# Shaping a nanobody against a DUF3802 protein

The starting design is a 119-residue nanobody that lies across a largely helical face of its target, a DUF3802 domain-containing protein from Gammaproteobacteria. All structures here are computed, and effects on binding are judged from those models rather than measured.

Target: MRQTSVADTLREYLSLLELLDDAYWESGTMEHKDMLYDILSILNQEVAEINKLKRDDHHYPYEVMTEGMRRIVPRLERLDEQREAVILRTQTLTDFRDIVSSVMAILEAQLNP

Starting nanobody: QVKLQESGGGLVQPGESLTLSCAVSVRISDNMSVGWYRQAPGKQREMVASISLRGRLYYLDSVKGRFTVSRDNTKNTVKLQMNSLKPEDTAIYYCNARVWLGGGRYSYWGQGTQVTVSS

Here is the predicted structure of the unmutated complex.
Amino acid sequence: MRQTSVADTLREYLSLLELLDDAYWESGTMEHKDMLYDILSILNQEVAEINKLKRDDHHYPYEVMTEGMRRIVPRLERLDEQREAVILRTQTLTDFRDIVSSVMAILEAQLNP
Amino acid sequence: QVKLQESGGGLVQPGESLTLSCAVSVRISDNMSVGWYRQAPGKQREMVASISLRGRLYYLDSVKGRFTVSRDNTKNTVKLQMNSLKPEDTAIYYCNARVWLGGGRYSYWGQGTQVTVSS
């Protein structure tokens, strides 16, 4: 099965949350802040549902739990297209591409079985 | 509740070094990111250096190569080594921790420590 564990998914989602929170803090336009906030809100809600699982259950395959997360892919794609405008630091931009690619792979396995 | 206490600030001459330290009241865990911010008079607070959840180091471009951020999880401290200090580095330096719990993001700040580089 190509699905990632709950534990590994949580690690990737937290890494993305951290990076987008940094981008939100540093963004110079309300358009970019609104885009980032929308995605941050969706991710936070999914992480909240993941955190309701017992720690001992985190080795099981991850399954998407919230409607917002099932519909996040177009938002992530739009952010990725604008990444150089939204993310100002070169080191952060490189890490963003890696993390977003990993999150997209997790979601693709869930949404296109 | 996370409490942060900065120390190590002071008055120095250009080219000198300082080490800032931040004591964190709880264990630094894999759901916590830590970093250093600064605020000069009349300016907005800005990120200087941070350690991501994955352990990657990020730096403000103007301090890259001069500053080094590190943490010691056994001592629950975060440090900022500041070398080759310049007058434009003058600011109050704040330690920050972000904690991701229960679907919430919680941000905690220290009271700050003053760094002054004479012109």

Numbering runs sequentially along each chain, without an antibody scheme. The binder's S33 in CDR1, L53 in CDR2, and R98 and W100 in CDR3 converge on target E18. Binder arginines 54, 56, 98 and 105 pair with acidic target side chains, while binder Y58 and framework M47 reach the target's R89–D95 stretch.

Each candidate is compared with the parent sequence, the best design so far, which stays in place unless a replacement is stated.

## Around the target's E18

What is the predicted binding outcome of S33N/W100N?

Result: A large reduction. The model no longer places the binder reliably. In the parent, binder S33 hydrogen-bonds to target E18, and W100 covers target L14, L17 and E18. Asparagine offers little of tryptophan's nonpolar surface, but either swap could be responsible.

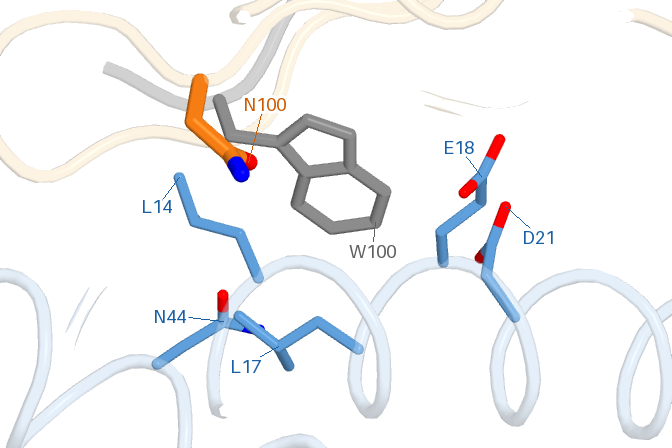
W100N is overlaid on the parent's pose near target L14, L17 and E18, with the old side chain gray, the new one orange and target residues blue. Each close-up shows one of several predicted models, with close polar atoms joined by dashes; a bond that most other predictions lack is treated as absent in the text.

Is S33G/G102W a predicted upgrade over the parent sequence?

Result: No, it is a steep downgrade, with no dependable docking. Glycine removes the binder hydroxyl at 33, while tryptophan adds bulk where binder G102 only grazes target A48 and N51. Lost bonding and crowding are both possible causes.

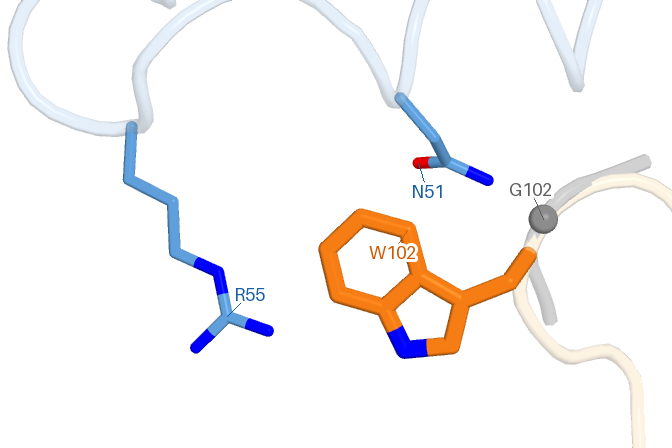
G102W is shown beside target N51 and R55.

Is S33Y/Y58K worth synthesizing for tighter binding?

Result: No, it is predicted to bind far worse, and its position is uncertain. In the parent, binder Y58 rests against target Q91 and D95 and hydrogen-bonds to the latter. Lysine could in principle pair with that aspartate, but a bulky ring at binder 33 may prevent the fit altogether.

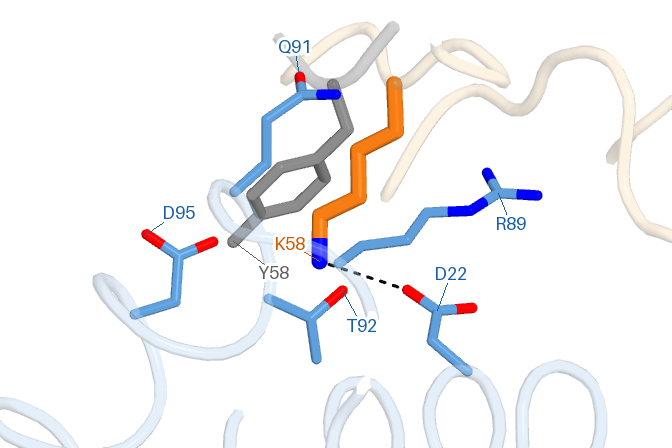
Y58K is shown with target R89, Q91, T92 and D95.

## CDR1 and CDR2 along the R11–E18 helix

What is the expected binding outcome of N31D/L53I?

Result: Probably improved binding, and this candidate becomes the parent. Binder residue 31, previously without a stable contact, now lies against target L14. Binder I53 keeps leucine's contacts with target L14 and E18 and adds a backbone hydrogen bond to target R11, which also gains a salt bridge from binder D30. The loops seem to seat better together, though neither swap is tested alone.

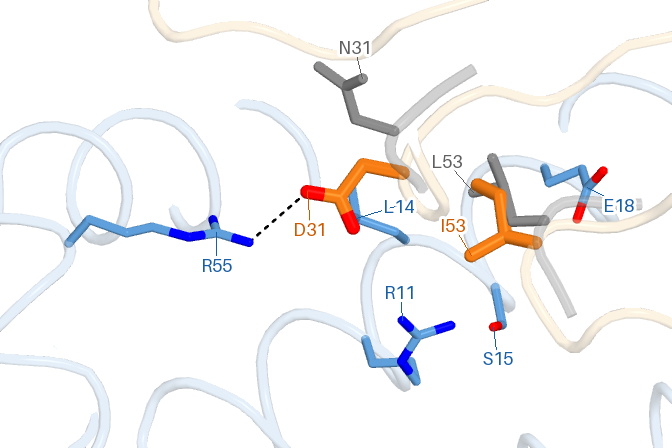
L53I and N31D are shown near target R11, L14 and E18.

What does the model predict for I53L/R54T?

Result: A large reduction in binding, with no trustworthy placement. Binder R54 normally forms a salt bridge with target E12 and lies along target S15 and I99. Threonine lacks both its charge and its reach. Since leucine at 53 docks well in the starting design, R54T is the likelier cause.

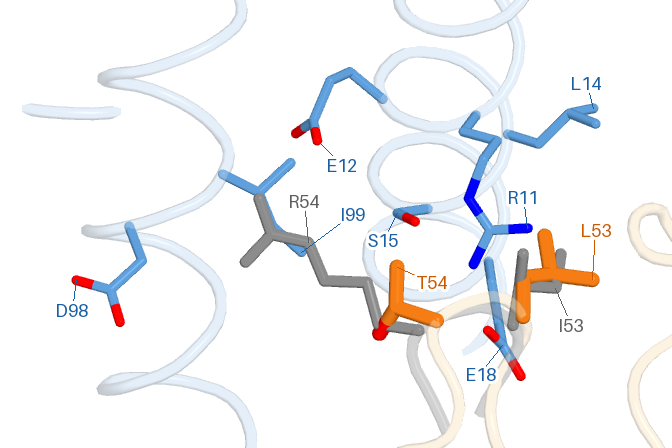
I53L and R54T are shown with target R11, E12, S15, E18 and I99.

Is S52K a modelled upgrade over the parent sequence?

Result: No, it is a major downgrade. Binder S52 only skims target E18, whereas lysine presses against it and forms a salt bridge with target D22. However, binder D30 loses its bridge to target R11, and binder S33 and M47 lose their packing with target E18 and R89. The longer side chain apparently buys its new contact by displacing its neighbors.

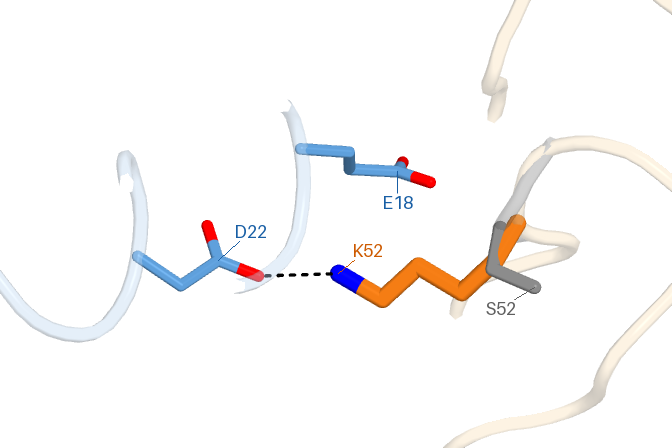
S52K is shown beside target E18 and D22.

Would S33Q/G102R be worth making for tighter binding?

Result: No, its predicted binding is much weaker, and the complex is poorly defined. Glutamine can hydrogen-bond, but may be too long for serine's snug place against target E18. Arginine at binder 102 also brings positive charge toward target K52 and R55, so the cause remains open.

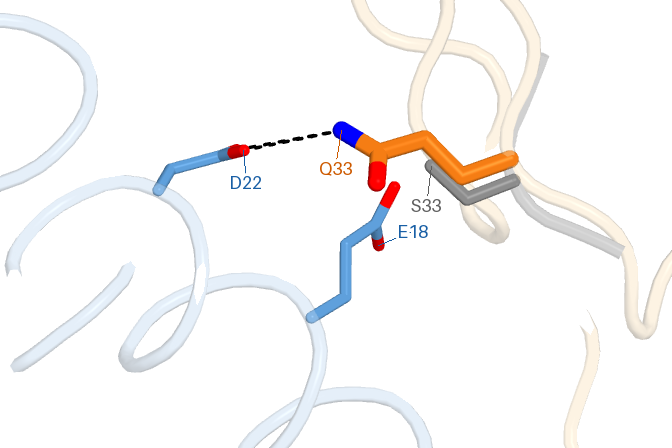
S33Q is shown with target E18 and D22.

What binding outcome is expected from R54N/R56S?

Result: Probably greatly diminished binding. The binder's salt bridges from R54 to target E12 and from R56 to target D95 disappear, and the shorter, neutral replacements hardly reach the surface. Binder Y58 also loses its hydrogen bond to target D95. This acidic patch appears to suit long, positive side chains.

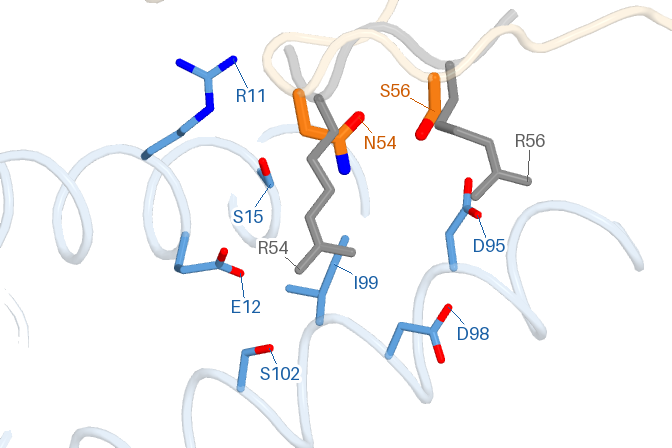
R54N and R56S are shown near target E12, S15, D95 and I99.

## CDR2 and the R89–I99 region

What is the predicted binding outcome of S33T/Y58L?

Result: A large reduction, without a credible docked structure. Threonine keeps a hydroxyl for target E18 but adds a methyl branch. Leucine cannot make binder Y58's hydrogen bond to target D95. The contacts do not reveal which matters.

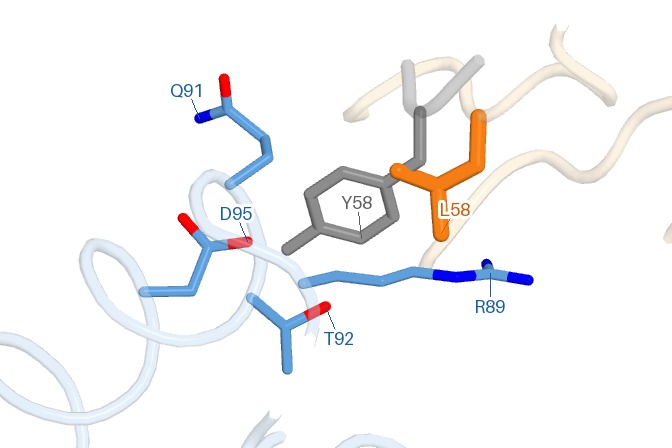
Y58L is shown with target R89, Q91, T92 and D95.

Does S52Y/Y58W upgrade the parent's predicted binding?

Result: No, it is a severe downgrade. Binder Y52 reaches target E18, L19 and T92 and hydrogen-bonds to target D22 and R89. Binder W58 meets target R89 and Q91 but makes no bond to D95. Meanwhile, CDR1 loses contacts with target R11, L14 and E18. As with S52K, added bulk seems to unseat that loop.

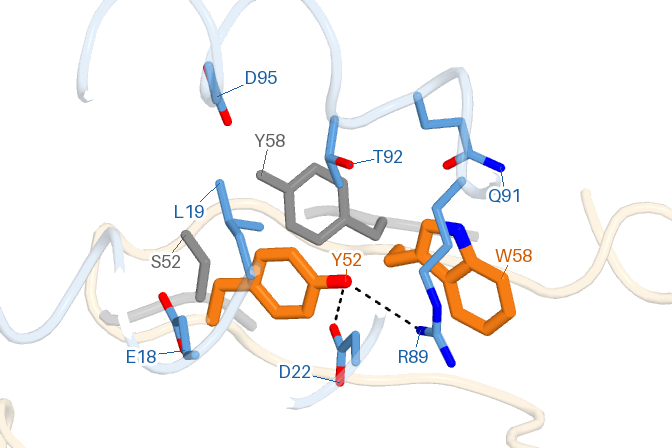
Y58W and S52Y are shown among target E18, D22, R89 and Q91.

Is R54I/Y59P worth synthesizing to tighten binding?

Result: No, it is expected to bind much worse. Binder I54 gives up the salt bridge to target E12 and only brushes target S15. The backbone hydrogen bond from binder 59 moves from target Q91 to R89. Binder M47 and Y58 gain contacts while others with target R11 and L14 vanish, suggesting a shift into a poorer position.

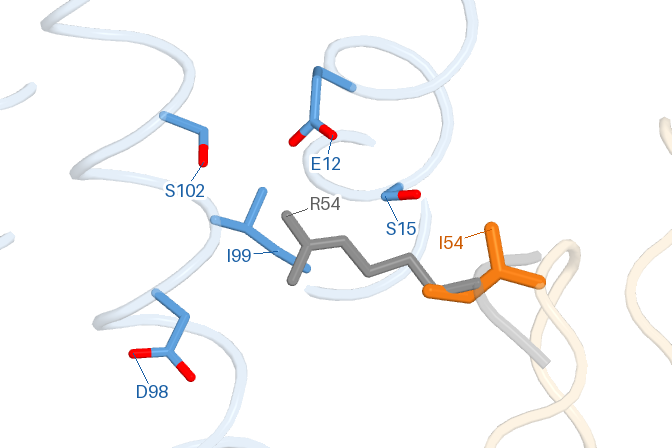
R54I is shown near target E12, S15 and I99.

What is the expected binding outcome of R54P/R98D?

Result: Probably much weaker binding, with no settled arrangement. Proline cannot replace binder R54's bridge to target E12. Aspartate at binder 98 puts negative charge where arginine pairs with target D21 and D22, so repulsion plausibly adds to the loss.

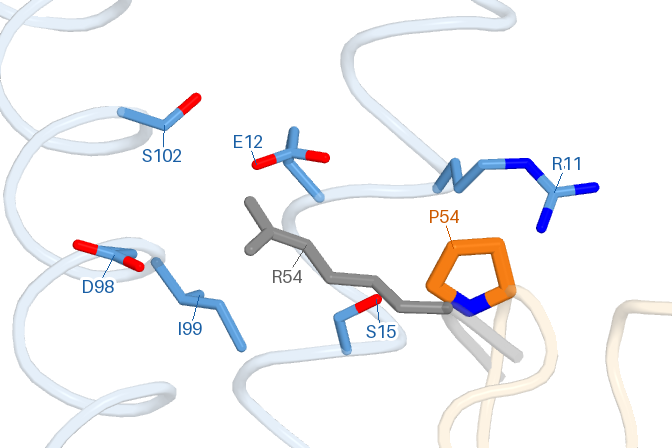
R54P is overlaid on the parent's pose near target E12, S15 and I99.

What is the modelled binding outcome of Y58V?

Result: An improvement, and the swap is carried forward. Binder V58 keeps contact with target Q91 but gives up T92 and the hydrogen bond to D95. Binder W100 gains a backbone hydrogen bond to target N51 while leaving D21, and binder D30 loses its bridge to target R11. These trades do not clearly explain the gain, but they show that the tyrosine is dispensable in the model.

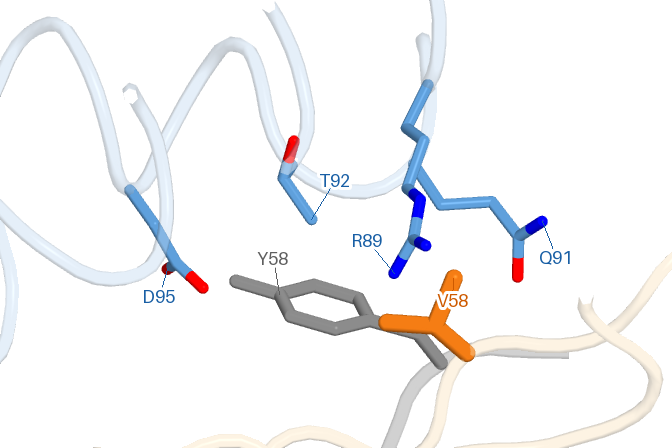
Y58V is shown with target Q91, T92 and D95.

## The edges of the interface

Is D30K/D31L a predicted upgrade over the parent sequence?

Result: No, it is a large downgrade, and docking becomes unreliable. In this parent, binder D31 holds the salt bridge to target R11 and touches L14, while binder D30 only grazes R11. Removing both acids and adding a lysine probably turns attraction to that arginine into repulsion.

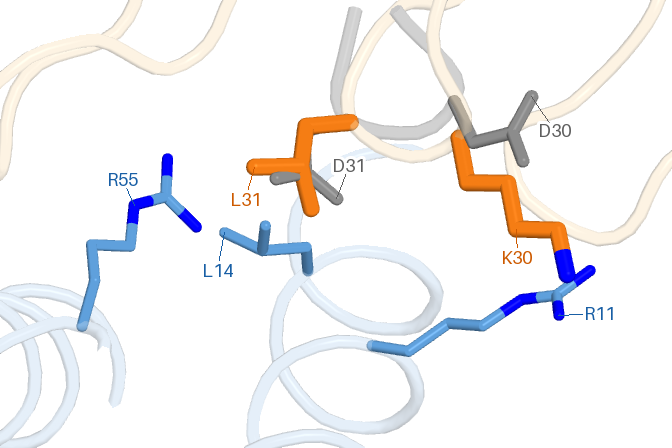
D31L and D30K are shown near target R11, L14 and R55.

Does D30L/Y59Q merit synthesis for tighter binding?

Result: No, it is predicted to bind far worse. Binder Q59 keeps the backbone bond to target Q91, but binder L30 makes no lasting contact, and binder D31 switches from target R11 to R55. Binder V58 loses target Q91, and binder W100 trades its bond to target N51 for contact with D21. Even lightly engaged residues may help position their neighbors.

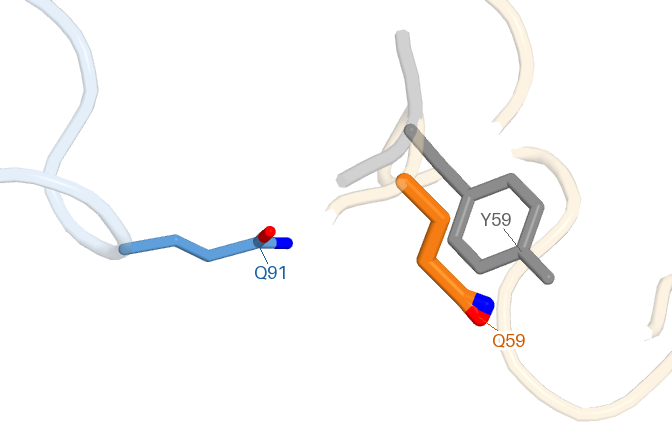
Y59Q is shown beside target Q91.

What binding outcome is expected from V34L/G102L?

Result: Probably improved binding, making this the new parent. Binder L102 lies against target N51 and K52, which glycine scarcely reaches, and binder W100 regains target D21. The gain comes despite binder R98 nearing the like-charged target R89. Leucine plausibly fills spare room at 102, although binder L34, which stays off the target, could contribute by shaping CDR1.

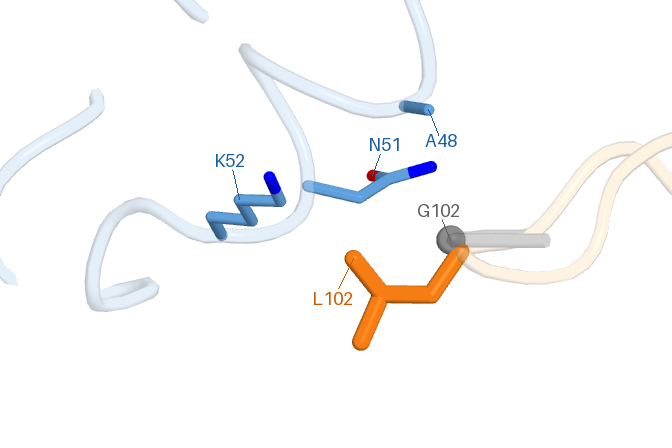
G102L is shown with target A48, N51 and K52.

What is the predicted binding outcome of S33Y/I53L?

Result: A large reduction, with the binder's placement unresolved. Both binder positions contact target E18 in the parent, and I53 also meets target R11 and L14. Leucine at 53 is tolerated in the starting design, so crowding by tyrosine is the stronger suspect.

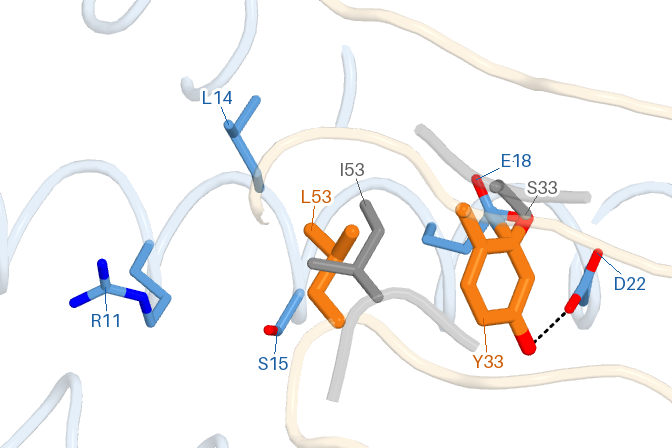
I53L and S33Y are shown near target R11, L14 and E18.

## What the target wants

The best design carries N31D/V34L/L53I/Y58V/G102L. It has a confidently modelled interface and is predicted to bind far better than the start.

Final nanobody: QVKLQESGGGLVQPGESLTLSCAVSVRISDDMSLGWYRQAPGKQREMVASISIRGRLVYLDSVKGRFTVSRDNTKNTVKLQMNSLKPEDTAIYYCNARVWLLGGRYSYWGQGTQVTVSS

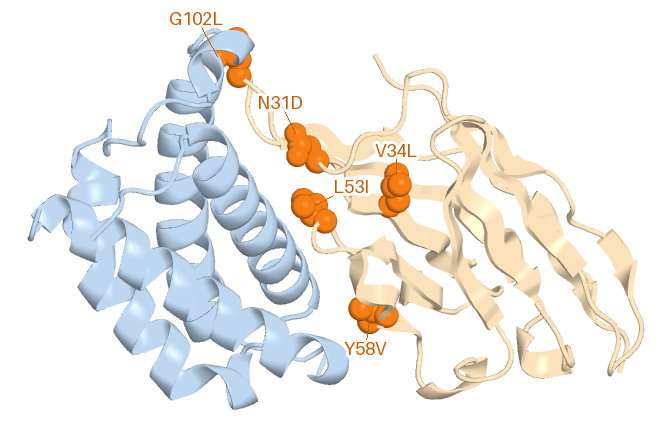
The final complex shows the target in pale blue, the binder in pale orange and the side chains changed from the start as orange spheres.

Around target L14 and E18, the predictions favor nonpolar cover from binder I53 and W100, with a small, hydrogen-bonding serine at binder 33. Every candidate replacing that serine loses its reliable docking, though each also carries a second swap.

They also favor matched charges: binder aspartates at 30 and 31 near target R11, and binder arginines at 54 for target E12, 56 for target D95, and 98 and 105 for the target's D21/D22 patch. At the edges, they favor compact valine at binder 58 against target Q91, and leucine at binder 102 against target N51 and K52, paired with L34.

The models argue against enlarging binder S52, stripping or reversing those charges, and adding local contacts at the cost of the hold on target R11, L14 and E18.